The target was a MoaD/ThiS family protein from a Gemmatimonadales bacterium. Its binding site lay across several strands and their neighboring loops.

Target sequence: MSQTIRVFVNAGAVDLPSGADVGAAVRAFDPALERQVASGTAFVTDGRGIEIDTESPLAGGAILRVIVRARRSEGADADA

Starting design, a 92-residue minibinder: SSEELIEQSDEQVENAIDNFAEVIEYDLLKGEYKLVEEYLRPLLNYVKETRISRRNKRKLKRFLRRFRRTYASKLTRRIRRYVRRILRELSQ

Folding the sequences together gives this model.
């Protein structure tokens, strides 16, 4: 029997089977955002901003933030 | 029984409450007031949509009252409104 956990990605609730990882949560929230994480143009943190691997397991009630790198704020021509 | 809504265990709800409290306070202390608003909205929805034990209701109410009191001068009107709405939901 599978249990469902609820987690929050960028303040959006997603329901996942127990045992799901961070990557699954991001994909369930927004597949395009998951592709940005996979390509390195975005990364995932916990609620305090500490980066988390996408393979990390989730507990119910987890809060995840997906942060897209801000090219304008950093000078977009760095290391082309 | 309860097949219409996905029920969360008391432990899952407690974990969610703890995590919301942490992120909301963390964002406020970092001056990220827009993010505080953006996390209060889903917290309100969670409280409306989730069965929450009396113990967990007390825990969340205690946090929200302390949060409102401690940071009164920093809270925007929208943040204060969300906090009030959540407290109202928890008291029903």
């Amino acid at each position: 029997m599978s249990q469902t956990i609820r987690v929050f990605v960028n303040a959006g609730a997603v329901d996942l089977p127990s045992g799901a990882d961070v990557g699954a949560a991001v994909r369930a929230f927004d597949p395009a955002l998951e592709r940005q994480v996979a390509s390195g143009t975005a990364f995932v943190t916990d609620g305090r901003g500490i980066e988390i691997d996408t393979e990390s397991p989730l507990a119910g009630g987890a809060i995840l933030r997906v942060i897209v790198r801000a090219r304008r704020s950093e000078g977009a021509d760095a290391d082309a | 029984s309860s097949e219409e809504l996905i029920e969360q265990s008391d432990e899952q709800v407690e974990n969610a409450i703890d995590n919301f409290a942490e992120v909301i306070e963390y964002d406020l202390l970092k001056g990220e007031y827009k993010l505080v608003e953006e996390y209060l909205r889903p917290l309100l929805n969670y409280v409306k949509e989730t069965r929450i034990s009396r113990r967990n209701k007390r825990k969340l109410k205690r946090f929200l009252r302390r949060f409102r009191r401690t940071y009164a001068s920093k809270l925007t009107r929208r943040i204060r409104r969300y906090v009030r709405r959540i407290l109202r939901e928890l008291s029903q």

At this site, the target offered nonpolar surface at Phe8, Ala11 and Ile63, accessible backbone at Gly60 and Gly61, and positive charges at Arg6, Arg48 and Arg65. The binder faced it mainly with two helices. Each variant was made from the working design, meaning the best one found up to that point. All structures and binding effects were model predictions, and experiments might show something different.

## Variant 1: positions 15, 35 and 39

The binder bearing Asn15 to Met, Leu35 to Phe and Tyr39 to Asn was predicted to engage the target far less tightly than the starting design. Originally, Asn15 had hydrogen-bonded to the backbone of target Gly60, Leu35 had grazed target Arg65, and Tyr39 had rested against target Ala11, Ile63 and Arg65, hydrogen-bonding to the last. The variant could not be placed reliably, so its contacts were unknown and no single change could be blamed.

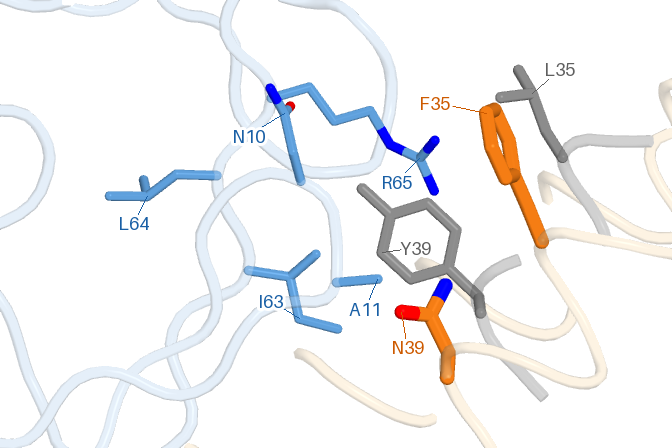
Tyr39 to Asn and Leu35 to Phe near target Ala11, Ile63 and Arg65, with old side chains in gray, new ones in orange and target residues in blue. Only one of the repeated predictions is pictured each time, with dashes for its possible hydrogen bonds; the description keeps to bonds found in a majority of the models.

## Variant 2: positions 35, 39 and 46

With Leu35 to Gln, Tyr39 to Leu and Tyr46 to Ile, the modelled binder performed much like the starting design, which was retained. Gln35 gained a hydrogen bond to target Arg65, while Leu39 kept only the packing against target Ile63. Ile46 still met target Phe8 but no longer Arg6, and binder Tyr26 lost its hydrogen bond to the backbone of target Arg48. Gains and losses may have cancelled.

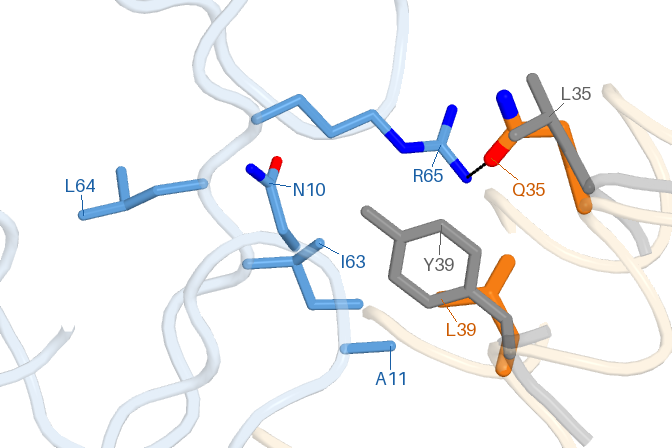
Tyr39 to Leu and Leu35 to Gln beside target Ala11, Ile63 and Arg65.

## Variant 3: position 20

For Phe20 to Trp, the predicted binding verdict was unfavorable, and the change was dropped. Either ring reached from the first helix to target Phe8 and Ile63, but with tryptophan, binder Tyr26 lost its hydrogen bond to target Arg48. The bulkier ring may have nudged the helix out of position.

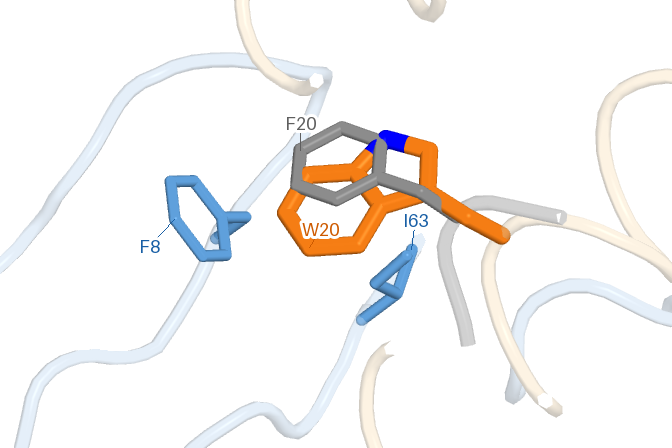
Phe20 to Trp with target Phe8 and Ile63.

## Variant 4: position 39

The binder bearing Tyr39 to Leu alone was predicted to engage the target far more tightly, and it became the working design. On the second helix, tyrosine had contacted target Ala11, Ile63 and Arg65, with a hydrogen bond to the arginine, whereas leucine only brushed Arg65. These reduced contacts did not explain the gain. The same change had been part of the neutral second variant, a reminder that grouped changes can hide individual effects.

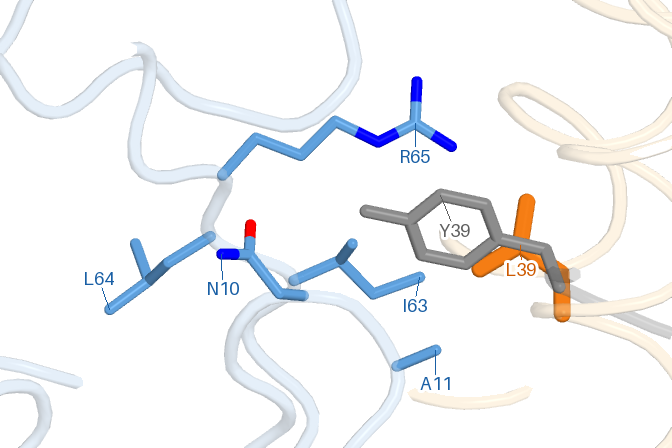
Tyr39 to Leu near target Ala11, Ile63 and Arg65.

## Variant 5: positions 20, 22 and 49

The variant with Phe20 to Leu, Glu22 to Asp and Glu49 to Asp underperformed the working design by a large predicted margin. Leu20 still lay against target Phe8 and Ile63, Asp22 formed a salt bridge with target Arg48 in place of packing, and Asp49 kept the bridge to target Arg6. Despite these preserved partners, all three side chains were smaller and may have fitted less closely, though their effects could not be separated.

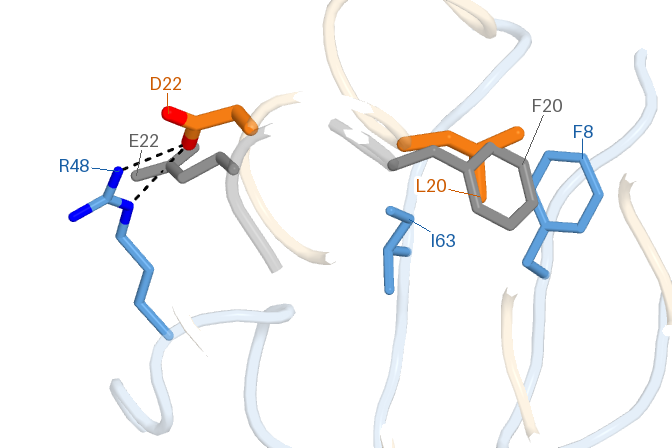
Phe20 to Leu and Glu22 to Asp with target Phe8, Arg48 and Ile63.

## Variant 6: position 8

For Gln8 to Phe, the computed verdict was strongly favorable, and the change was carried forward. In a binder loop before the first helix, glutamine had hydrogen-bonded to the backbone of target Arg6. Phenylalanine instead lay against target Thr4 and Arg6, while binder Gln12 gained hydrogen bonds to their backbones and contact with target Ile5. The ring plausibly covered the nonpolar parts of those side chains while letting Gln12 satisfy the strand's polar backbone.

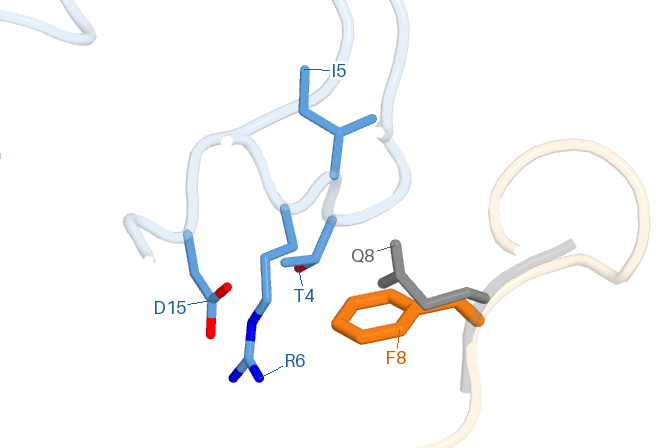
Gln8 to Phe beside target Thr4, Ile5, Arg6 and Asp15.

## Variant 7: position 23

The binder bearing Val23 to Ala was expected to engage the target about as tightly as the working design, so valine stayed. Alanine kept the contact with target Gly47 but lost Ile63, while binder Ala16 settled against target Gly61. The extra bulk of valine therefore seemed dispensable.

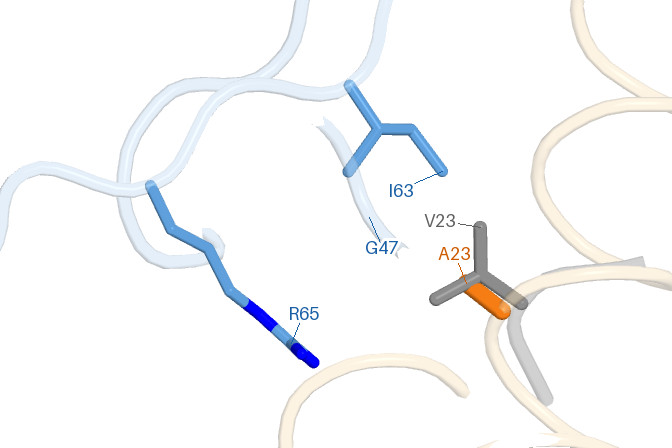
Val23 to Ala near target Gly47, Ile63 and Arg65.

## Variant 8: positions 35, 38 and 42

With Leu35 to Lys, Glu38 to Lys and Pro42 to Ala, the modelled binder outperformed the working design, and all three changes were kept. Where leucine had grazed target Arg65, Lys35 brought a like charge close to it. Position 38 still skimmed target Ala11, position 42 still rested on it, and elsewhere binder Glu22 gained packing against target Arg48 as Leu39 lost it against target Ile63.

The contacts offered no clear explanation. Removing proline may have steadied the second helix, since proline cannot donate a backbone hydrogen bond, but no variant isolated that change.

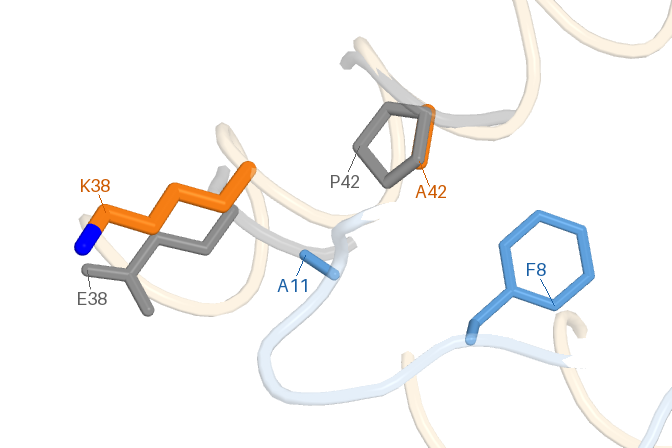
Pro42 to Ala and Glu38 to Lys with target Phe8 and Ala11.

## Variant 9: position 8

For binder Phe8 to Arg, the predicted verdict was unfavorable, and phenylalanine stayed. Arginine formed a salt bridge with target Asp15, but it gave up the ring's packing against target Thr4 and Arg6 and put a positive charge beside the latter. Binder Gln12 also lost its hydrogen bond to target Thr4. The new bridge apparently could not repay these costs.

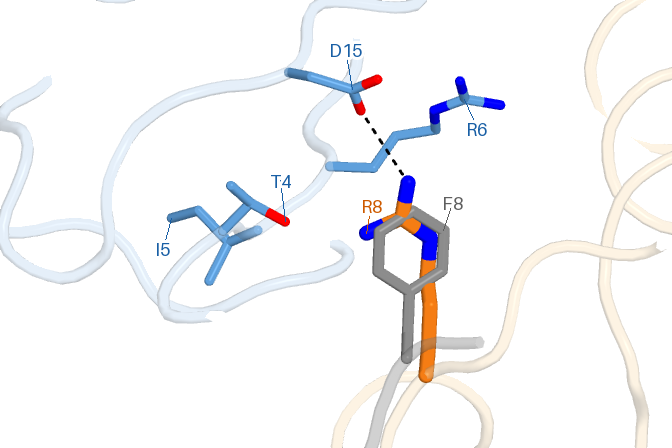
Binder Phe8 to Arg among target Thr4, Arg6 and Asp15.

## Variant 10: position 19

The binder bearing Asn19 to Leu was predicted to hold the target about as tightly as the working design, and it was not adopted. Leucine preserved the contact with target Ile63 but could not make asparagine's hydrogen bond to the backbone of target Gly61. That bond may have added little, because polar groups must give up water to pair with each other.

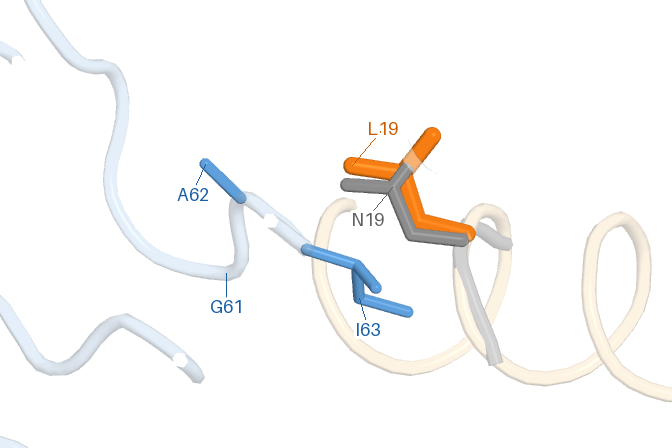
Asn19 to Leu beside target Gly61, Ala62 and Ile63.

## Variant 11: position 39

With Leu39 to Tyr, the modelled binder performed like the working design, so leucine remained. Tyrosine pressed against target Ala11, Ile63 and Arg65, which leucine had only skimmed. Binder Lys38 gained a hydrogen bond to the backbone of target Asn10, while binder Gln12 lost its bond to target Thr4. Reversing an earlier large gain thus cost little, suggesting that the preference here depended on the surrounding binder sequence.

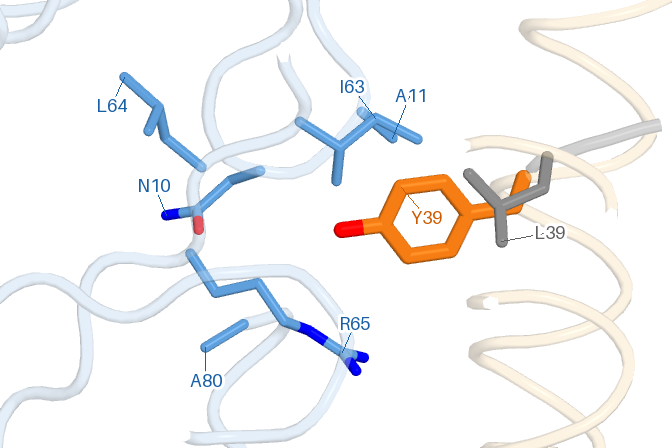
Leu39 to Tyr near target Asn10, Ala11, Ile63 and Arg65.

## Variant 12: positions 16, 26 and 27

For Ala16 to Gln, Tyr26 to Arg and Asp27 to Tyr, the computed verdict was strongly unfavorable. Ala16 had lightly touched target Gly61, Tyr26 had held target Arg48 through packing and a backbone hydrogen bond, and Asp27 had formed a salt bridge with target Arg65. No dependable bound structure emerged. Adding positive charge and removing negative charge near these arginines may have hurt, as may crowding at position 16.

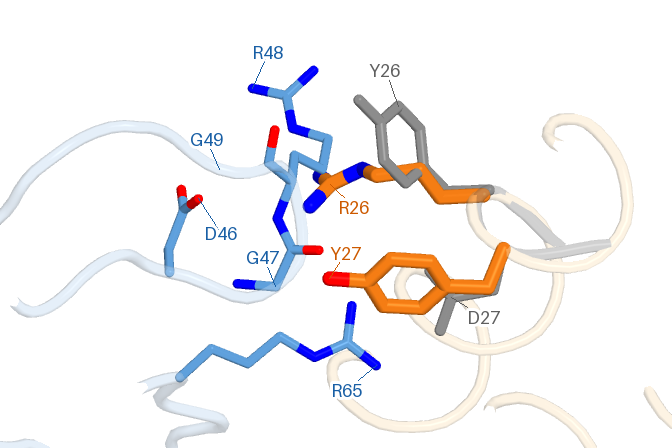
Asp27 to Tyr and Tyr26 to Arg, laid onto the earlier design's pose near target Gly47, Arg48 and Arg65.

## Variant 13: position 46

The binder bearing Tyr46 to Arg was predicted to engage the target far less tightly than the working design. Tyrosine had reached from the second helix to cover target Arg6 and Phe8. The variant's placement was uncertain, but arginine probably sacrificed that packing and repelled target Arg6. Isoleucine had been tolerated here alongside other changes, so an uncharged packing surface may have mattered more than the ring itself.

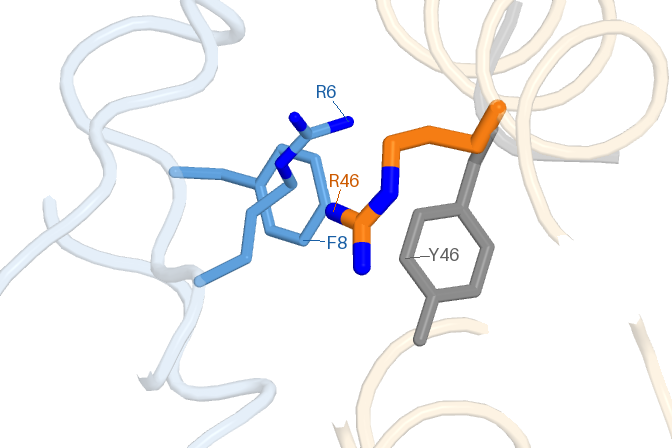
Tyr46 to Arg, overlaid on the earlier design's pose with target Arg6 and Phe8.

## Variant 14: positions 6, 16 and 22

With Ile6 to Asp, Ala16 to Gln and Glu22 to Gln, the modelled binder fell far short of the working design. Ile6 and Ala16 had only grazed target Arg6 and Gly61, respectively, while Glu22 had formed a salt bridge with target Arg48, which neutral glutamine could not replace. The new contacts could not be established. Gln16 had also appeared in variant 12, making it a suspect, although it was never tested alone.

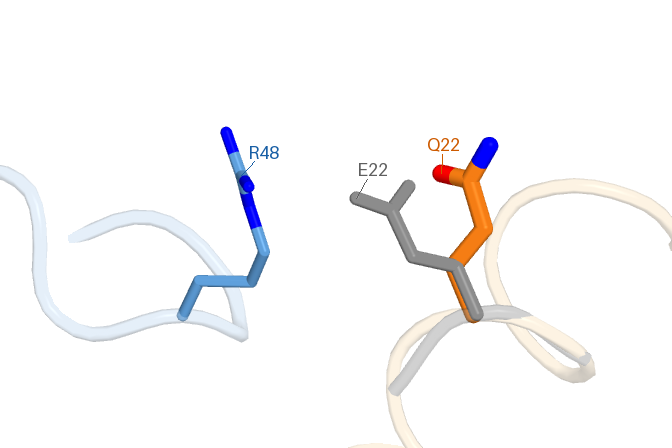
Glu22 to Gln, superimposed on the earlier design's pose beside target Arg48.

## Variant 15: positions 15, 22 and 27

For Asn15 to Asp, Glu22 to Asp and Asp27 to Tyr, the predicted verdict was unfavorable. Asp15 lost the hydrogen bond to target Gly60, and the shorter Asp22 scarcely reached target Arg48. Tyr27 hydrogen-bonded to the backbone of target Gly47 and leaned on target Arg65, but gave up the salt bridge. Its new contacts apparently did not offset the polar interactions lost along the first helix.

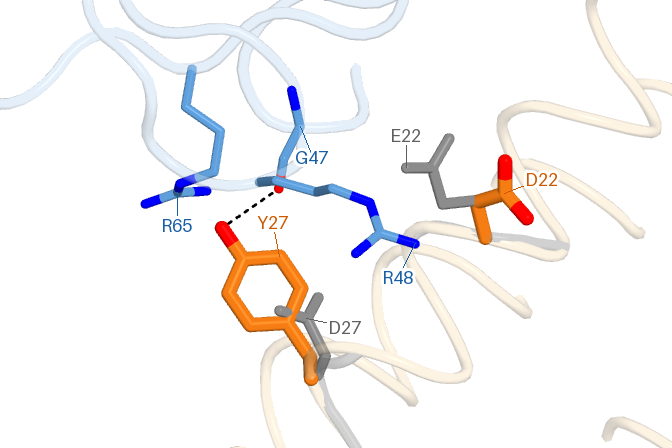
Asp27 to Tyr and Glu22 to Asp with target Gly47, Arg48 and Arg65.

## Variant 16: positions 8, 13 and 23

The binder bearing Phe8 to Glu, Val13 to Ile and Val23 to Leu was predicted to engage the target far less tightly than the working design. Glu8 retained contact with target Arg6 but lost Thr4, and binder Gln12 lost its hold on that strand. Position 13 made no lasting contact in either form, while Leu23 added target Arg65 to valine's partners. Disruption around binder positions 8 and 12 was a plausible cause, though not an isolated one.

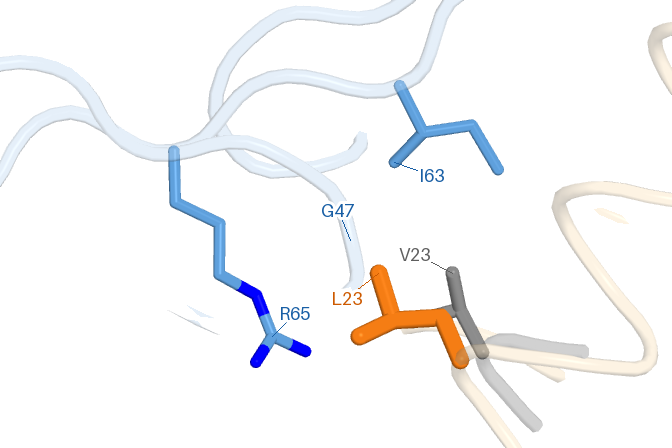
Val23 to Leu near target Gly47, Ile63 and Arg65.

## What the predictions favored

The best design was variant 8, with far better predicted binding than the start. It carried Gln8 to Phe, Leu35 to Lys, Glu38 to Lys, Tyr39 to Leu and Pro42 to Ala.

Final sequence: SSEELIEFSDEQVENAIDNFAEVIEYDLLKGEYKKVEKLLRALLNYVKETRISRRNKRKLKRFLRRFRRTYASKLTRRIRRYVRRILRELSQ

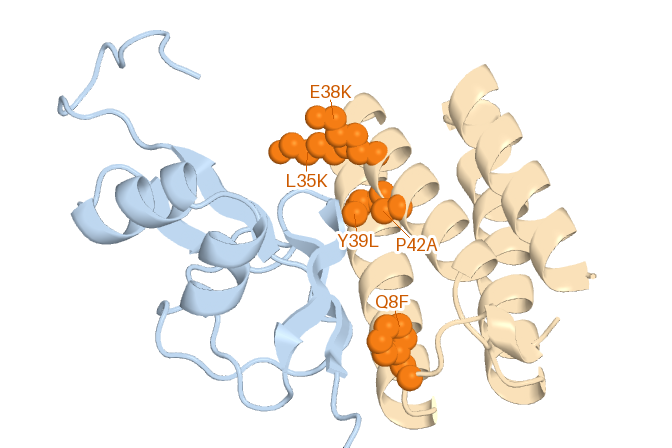
The final complex, with the target in pale blue, the binder in pale orange and side chains that differ from the start as orange spheres.

The predictions favored uncharged packing groups over the target's strands: binder Phe8 against target Thr4 and Arg6, binder Phe20 against target Phe8 and Ile63, and binder Tyr46 against target Arg6 and Phe8. Around these, binder Gln12, Asn15 and Tyr26 hydrogen-bonded to target backbone, while the acidic Glu22, Asp27 and Glu49 paired with target Arg48, Arg65 and Arg6, respectively. Support for these polar roles came only from structures and grouped changes.

Binder positions 19 and 23 tolerated leucine and alanine, respectively, and position 39 accepted leucine or tyrosine in the final setting. The clearest choices to avoid were arginine at binder position 8 or 46, both near target Arg6, and tryptophan at position 20. Combinations that shortened or neutralized the acids facing the target's arginines, or put glutamine at position 16, were also disfavored. Overall, the predictions favored well-fitted nonpolar side chains, bordered by backbone hydrogen bonds and acids able to reach the target's arginines.